# Designing a minibinder against a clostridial N-acetyltransferase

A phenylalanine on one of the target's helices marks this site, beside a β-strand whose backbone is available for pairing and within a scatter of acidic side chains. The target is an N-acetyltransferase from Clostridia, possibly a single domain of it, and the binder is a 67-residue miniprotein.

Target sequence: MALSDFKCSQDLDIETFLHTNAEEFLYRDWCSVYLILDEKQFLNGKLKIEAYFTLSHKTLSVTDAMSKTKVKEINGFKSAEALHFVLIGQLGKYVLKNDDGTYTRSKITSKEILDYAFEVIYTSSHLIPCRCVLVECSDEKKVRNTYENYGFKFFQNDGEHNQYYKVLD

Starting binder: VSDMDVRVERRRSPSTGEPFIILILTMPPSEFTLAFFRLGIEVGQALARNGQASVRVPEERLRRAAR

Predicted structure:
């Protein structure tokens, strides 16, 4: 209902997750959802979603194809059979393609969204230890640059997505 | 029935100074729609009155506001 007002004309998967999947994921405790709202509209009783992200967990089984140097960096110390991450599973910004072909875009930047996501992850790491954050993205250059510029390192392509990681310290 | 808190935080964009509200969902949005409207008014009043960065709202209160 309220989540159906979110628009992401440049990536329907990001829009569709919030419209159709988020309710089930929240119900089943598969993720948490962080909505970044326009304050002025919020105080007027309107939900203007400027951006959102989700937090969850992911475990990767270590394979012989993985870089041993990166596996050690992610795991921190000893050889491991599995790598454990906090996953930023979805990260979306409001984008509406108008009838005249122009775009109405979110007021918040990707860096600001990631800054808040990492603030939450860092705070939670004092309760449940977390060493490393994972994102999964398409091979789109702009998306890869966004994560690389924030300090993520390329880990691998799992056949479906590029996987990027950032170690917390 | 459990009481669940909704966490609401106010932030400003460092680049523009634009204020945003961060809303952390711990329940399905359908239960939250009407409660969200009323919660917005209460959060605004609490932030203005006390200078608070966050407000706790029990789940029971959200459910009543949604009726």
């Amino acid at each position: 209902m309220a989540l159906s007002d979110f628009k992401c004309s440049q990536d329907l998967d990001i829009e569709t997750f919030l419209h159709t999947n988020a309710e089930e994921f929240l119900y089943r405790d598969w993720c948490s959802v962080y909505l970044i709202l326009d304050e002025k509209q919020f105080l007027n009783g309107k939900l203007k979603i400027e951006a959102y992200f989700t937090l969850s967990h992911k475990t990767l089984s270590v394979t012989d194809a993985m870089s041993k140097t990166k596996v050690k960096e992610i795991n921190g110390f000893k050889s491991a059979e599995a790598l454990h991450f906090v996953l930023i599973g979805q990260l979306g910004k409001y984008v509406l393609k108008n009838d005249d072909g122009t775009y109405t875009r979110s007021k918040i930047t990707s860096k600001e969204i990631l800054d808040y996501a990492f603030e939450v992850i860092y705070t939670s790491s004092h309760l449940i230890p977390c060493r490393c954050v994972l994102v999964e993205c398409s091979d789109e250059k702009k998306v890869r640059n966004t994560y690389e510029n924030y300090g993520f390192k390329f880990f691998q392509n799992d056949g479906e997505h590029n996987q990027y990681y950032k170690v917390l310290d | 029935v459990s009481d669940m808190d909704v966490r609401v935080e106010r932030r400003r964009s460092p680049s523009t100074g634009e204020p945003f509200i961060i809303l952390i969902l711990t329940m399905p949005p359908s239960e939250f729609t009407l409660a969200f409207f009323r919660l917005g008014i209460e959060v605004g009043q609490a932030l203005a009155r006390n200078g608070q960065a966050s407000v706790r709202v029990p789940e029971e209160r959200l459910r009543r506001a949604a009726r």

Every structure here, and every effect on binding, is a computed prediction rather than a measurement.

In the starting model, the binder's second strand pairs with target V33, L35 and L37. Its first strand and the following loop reach target E39, E112, Y116 and E119, while its helix lies against that phenylalanine, F42. Mutations are always in the binder, and each candidate is compared with the running best, initially the starting design.

## 1. Positions 13, 15 and 23

With S to I at position 13, S to E at position 15 and L to I at position 23, predicted affinity is lower. Both serines hydrogen-bond to target E112 in the starting design, and binder L23 rests against target L35 and L37. The candidate cannot be placed reliably, but removing the hydroxyls and putting an acid near E112 is a plausible cost.

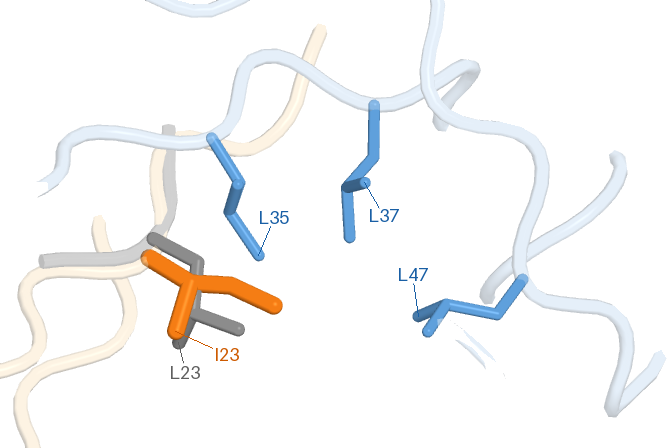
L to I at position 23, with the old side chain gray, the new one orange, and target L35, L37 and L47 blue. Here and below, any dashes link polar atoms that lie close in one sampled model; the discussion ignores those that don't recur across predictions.

## 2. Positions 44 and 45

G to A at position 44 with Q to R at position 45 is expected to give a much stronger binder. Binder Q45 has no lasting target contact, whereas R45 lies against target F42 and G45 and hydrogen-bonds to the backbone of F42 and K46. Arginine's long reach and multiple donors suit exposed carbonyls. Binder A44 only grazes F42, though alanine may steady the helix.

The pose also shifts: binder T26 gains a hydrogen bond to target S32, while binder L25 loses its side-chain contacts. Neither mutation can take sole credit, and both enter the running best.

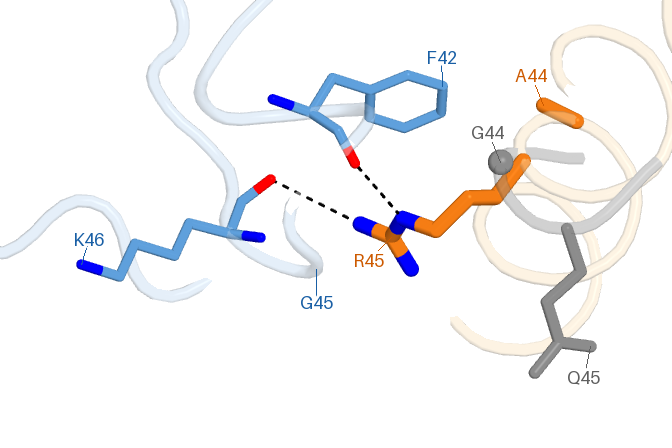
Q to R at position 45 and G to A at position 44 near target F42, G45 and K46, with the old binder laid onto the new pose.

## 3. Positions 28 and 49

Combining P to W at position 28 and R to Q at position 49 is predicted to be very damaging. The tryptophan leaves proline's partner, target W30, for a patch including M1, L3 and L26, and the pose shifts. Binder Q49 loses arginine's hydrogen bond to the backbone of target L43, and the bond to target S32 disappears. The new packing apparently fails to repay these losses.

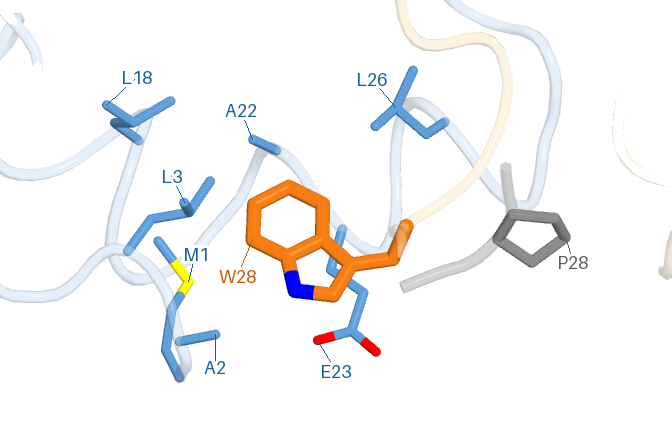
P to W at position 28 near target M1, L3, A22, E23 and L26, with the old binder laid onto the new pose.

## 4. Positions 13 and 21

The candidate with S to R at position 13 and I to L at position 21 is predicted to bind far more weakly. In the running best, S13 bonds to target E112, and I21 pairs with target L37 while touching E39 and F42. No dependable pose emerges. Arginine may be too large for serine's place, and leucine gives up the β-branching that favors strands.

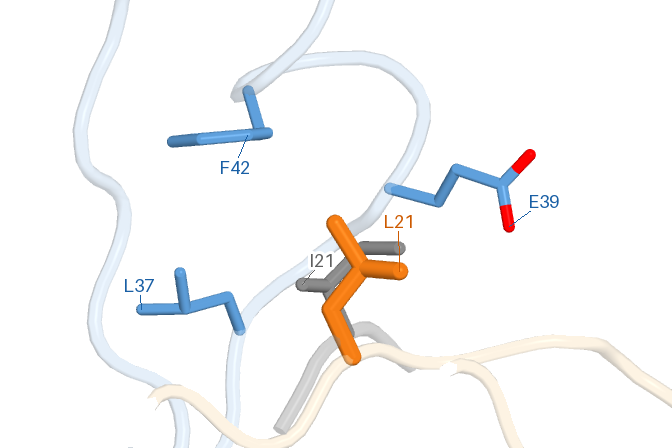
I to L at position 21 beside target L37, E39 and F42.

## 5. Positions 18, 25 and 27

For E to Q at position 18, L to F at position 25 and M to N at position 27, predicted affinity is higher. Binder Q18 still touches target K107, giving up a salt bridge but also removing a negative charge near target D38. Binder F25 keeps the backbone bond to target V33 and adds side-chain contact with L35. Where methionine only brushes target W30 and C31, N27 forms a backbone bond to C31.

Binder P19 also gains a backbone bond to target E39, so the pairing lengthens at both ends, a likely contributor to the gain. All three mutations join the running best.

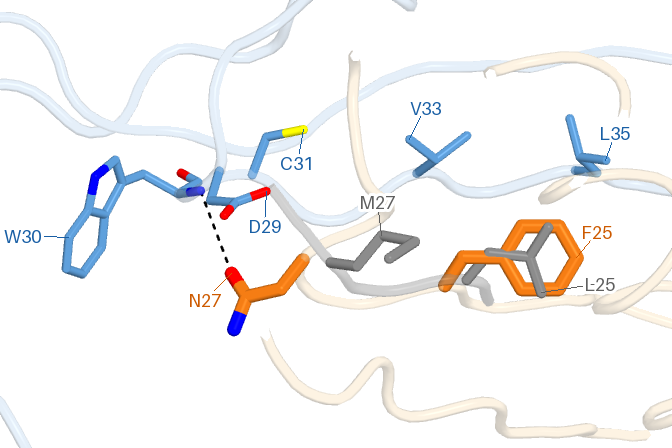
L to F at position 25 and M to N at position 27 along target D29, W30, C31, V33 and L35.

## 6. Positions 14, 24 and 28

P to E at position 14, I to V at position 24 and P to Y at position 28 are together predicted to be damaging. Each position keeps its target neighbor: E112, Y34 and V33, respectively. However, binder T26 and N27 lose their bonds to target S32 and C31, suggesting that this end of the pairing loosens.

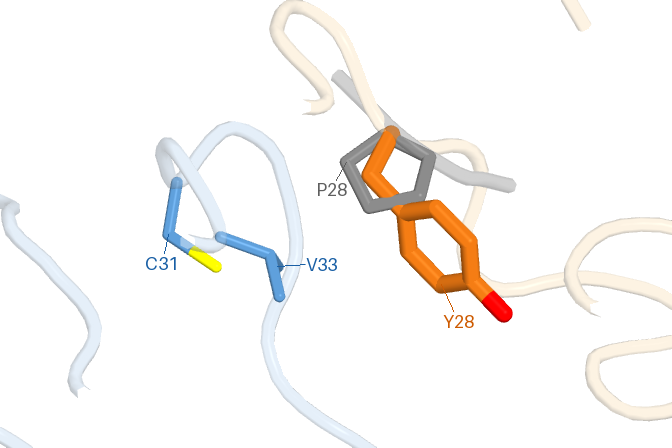
P to Y at position 28 beside target C31 and V33.

## 7. Positions 44 and 45

After A to Y at position 44 and R to T at position 45, predicted affinity is much lower. The tyrosine gains contact with target F42 and L43, but threonine holds none of arginine's contacts, including the bonds to the backbone of F42 and K46. It is probably too short to reach, and added bulk next door does not appear to compensate.

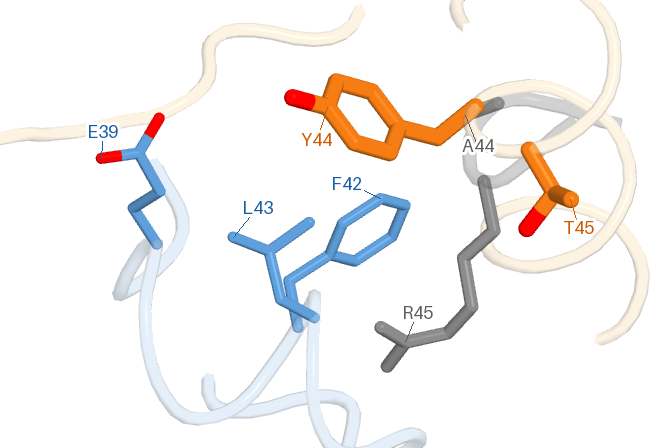
R to T at position 45 and A to Y at position 44 near target E39, F42 and L43, with the old binder laid onto the new pose.

## 8. Positions 20 and 25

F to P at position 20 with F to H at position 25 is expected to make a far weaker binder. Binder F20 normally sits among target I36, E50, K107 and I108, and binder F25 covers target L35. The candidate's placement is uncertain. Proline likely disturbs the strand as well as removing a ring, and histidine is a more polar partner for L35.

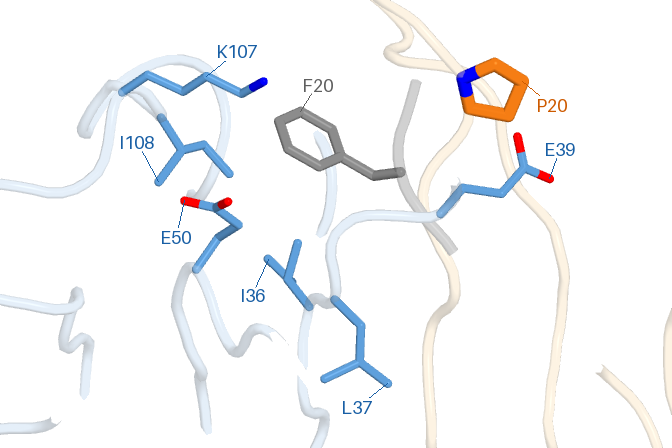
F to P at position 20 among target I36, E50, K107 and I108.

## 9. Positions 21 and 45

With I to K at position 21 and R to Y at position 45, the design is predicted to bind much more weakly. Binder K21 keeps the backbone pairing and adds a salt bridge to target E39, but binder P19 loses its bond to that residue. The tyrosine touches target A2 and L47 in place of arginine's bonds to F42 and K46. A new salt bridge does not guarantee a net gain.

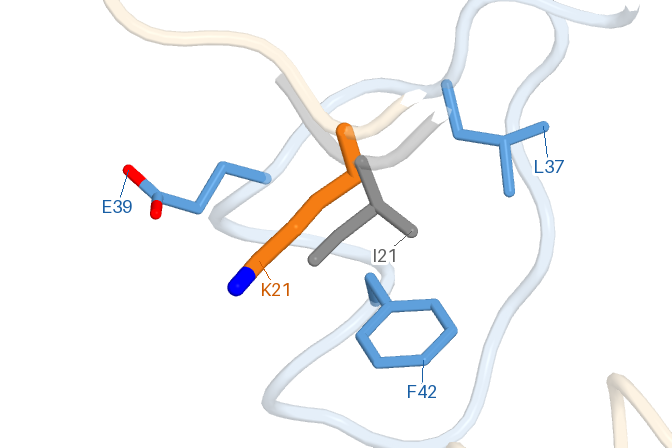
I to K at position 21 beside target L37, E39 and F42.

## 10. Positions 2 and 34

S to Y at position 2 and L to F at position 34 lower predicted affinity sharply. Position 2 makes no persistent target contact in either form. Binder L34 nestles against I14, E15 and L18 on a target helix, whereas phenylalanine merely skims target E23. The ring may not fit leucine's place, and bonds to target C31, S32 and E39 are lost too.

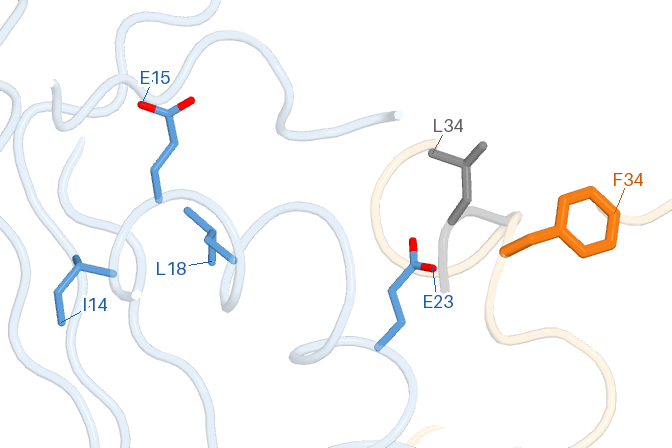
L to F at position 34 with target I14, E15, L18 and E23.

## 11. Positions 20, 21 and 28

Together, F to L at position 20, I to T at position 21 and P to Y at position 28 are predicted to be severely damaging. The original residues contact the target around I36, F42 and V33, respectively. Without a trustworthy new pose, one can only infer that less hydrophobic surface on both faces of the strand loosens its hold.

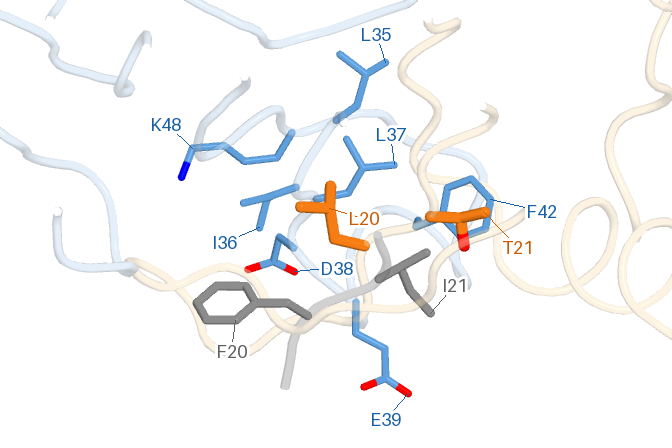
F to L at position 20 and I to T at position 21 near target I36, L37, E39 and F42, with the candidate laid onto the earlier pose.

## 12. Positions 10, 18 and 22

The candidate carrying R to H at position 10, Q to R at position 18 and I to D at position 22 is expected to be a weaker binder. Histidine loses the salt bridge to target E39, while R18 stays against target K107. Aspartate gives up isoleucine's packing with target I36 and Y116, a largely nonpolar patch that probably suits a carboxylate poorly.

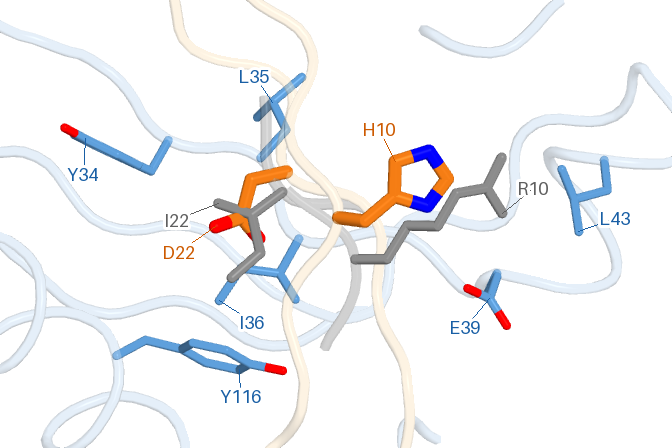
I to D at position 22 and R to H at position 10 with target L35, I36, E39 and Y116.

## 13. Positions 18, 24 and 34

With Q to R at position 18, I to L at position 24 and L to M at position 34, predicted affinity is far lower. Binder R18 and L24 keep their target partners, K107 and Y34, but methionine leaves target I14, E15 and L18 for H19. Some contacts with target E112 also go. Vacating the helical patch may matter, as may placing a positive charge beside K107.

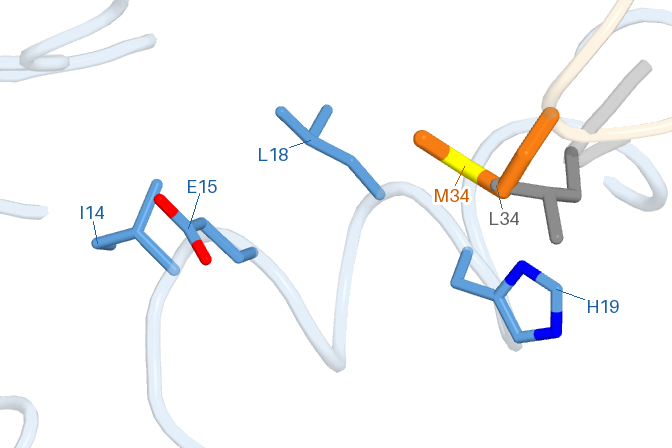
L to M at position 34 with target I14, E15, L18 and H19.

## 14. Positions 14, 23 and 27

P to S at position 14, L to W at position 23 and N to I at position 27 are predicted to weaken binding greatly. In the running best, P14 touches target E112, L23 fits against target L37 and F42, and N27 pairs with target C31. Tryptophan could crowd the middle of the interface, but there is no reliable pose to confirm this.

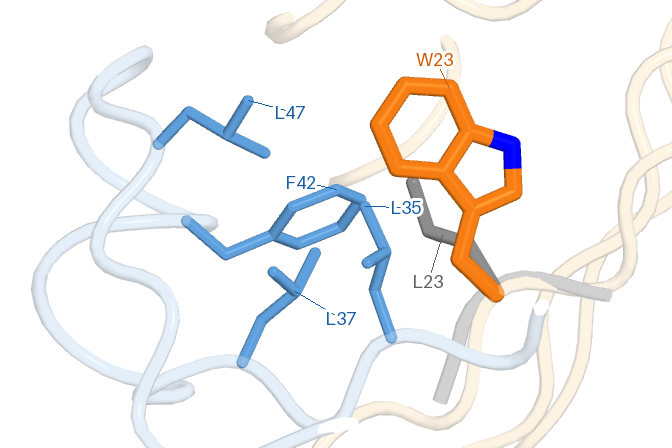
L to W at position 23 among target L35, L37, F42 and L47.

## 15. Positions 25 and 38

Pairing F to W at position 25 with R to V at position 38 is predicted to be highly damaging. The binder adopts a different pose, in which W25 loses both the bond to target V33 and the contact with L35. Valine cannot keep arginine's salt bridge to target E15 and meets L35 and L37 instead, which likely reflects the rearrangement more than a useful new fit.

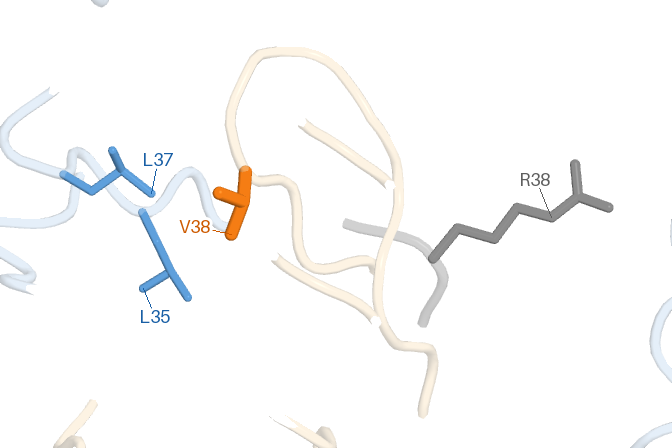
R to V at position 38 near target L35 and L37, with the old binder laid onto the new pose.

## 16. Positions 23 and 25

Given L to W at position 23 and F to S at position 25, the candidate is expected to be a much weaker binder. Both backbone bonds survive, but the pose shifts. Tryptophan contacts target L35 instead of L37 and F42, and serine loses phenylalanine's packing against L35. Strand pairing seems to need well-fitted side chains around it.

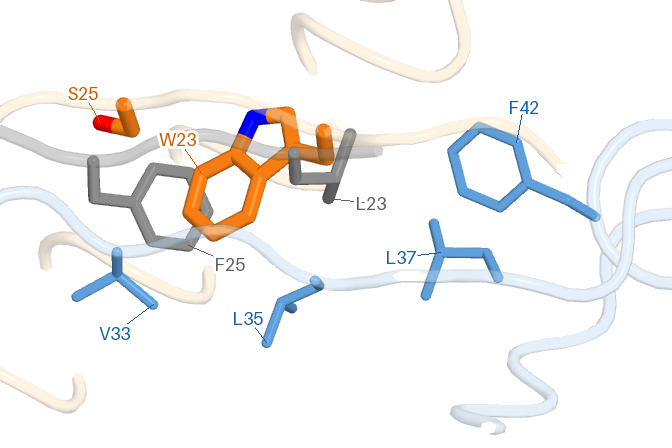
L to W at position 23 and F to S at position 25 with target V33, L35, L37 and F42.

## 17. Positions 25 and 30

F to Q at position 25 and S to L at position 30 leave predicted affinity much lower. Beforehand, binder F25 touches target L35 and binder S30 touches target L26. No convincing pose results, so the cause is unclear, although a poor match to L35 would agree with the other polar replacements at position 25.

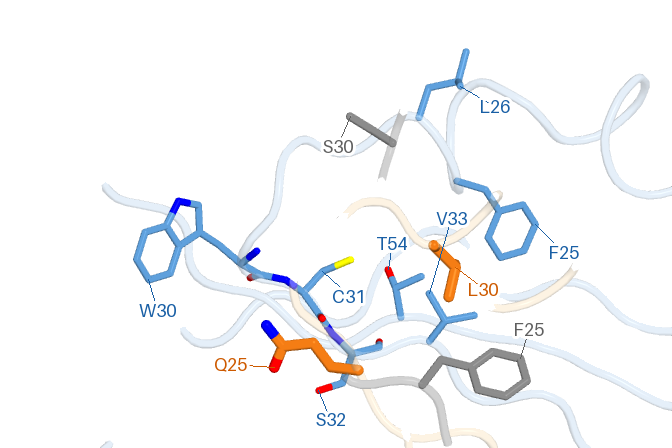
S to L at position 30 and F to Q at position 25 near target F25, L26, W30 and V33, with the candidate laid onto the earlier pose.

## The overall best design

Candidate 5 is the overall best, predicted to bind far more tightly than the start through a confidently modelled interface. It carries E to Q at position 18, L to F at position 25, M to N at position 27, G to A at position 44 and Q to R at position 45.

Final binder: VSDMDVRVERRRSPSTGQPFIILIFTNPPSEFTLAFFRLGIEVARALARNGQASVRVPEERLRRAAR

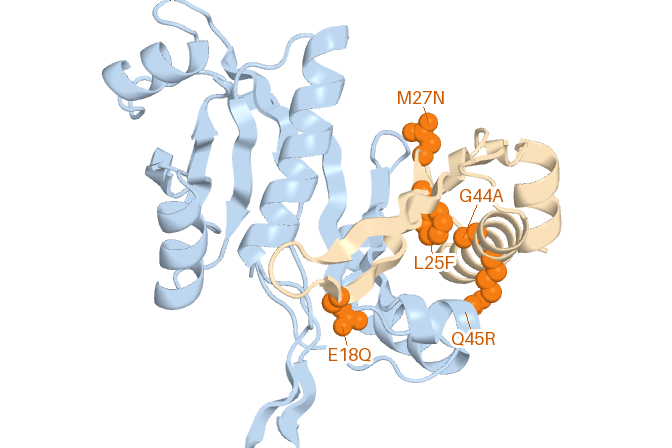
The final complex, with the target pale blue, the binder pale orange and side chains that differ from the start as orange spheres.

## What this target wants from a binder

The predictions favor a long strand pairing, in which the backbones of binder positions 19, 21, 23, 25 and 27 bond to the target from E39 to C31. Because mutations always come in groups, individual side-chain preferences are inferences. The favored strand is hydrophobic and closely fitted: F20 and I22 lie against target I36, I21 and L23 against F42, I24 against Y34, and F25 against L35.

On the binder's helix, the predictions favor arginine at 45 to reach the backbone of target F42 and K46, alanine beside it at 44, and leucine at 34 against target I14 and L18. Polar partners line the rim, with binder R10, R11 and R38 meeting target E39, E119 and E15, and serines at 13 and 15 bonding to target E112.

The predictions argue against proline or polar residues in the strand's hydrophobic stretch, tryptophan at 23 or 25, and large aromatics at 28. They also discourage trading away the contacts of binder L34 or R45, even when the replacement finds something new to touch.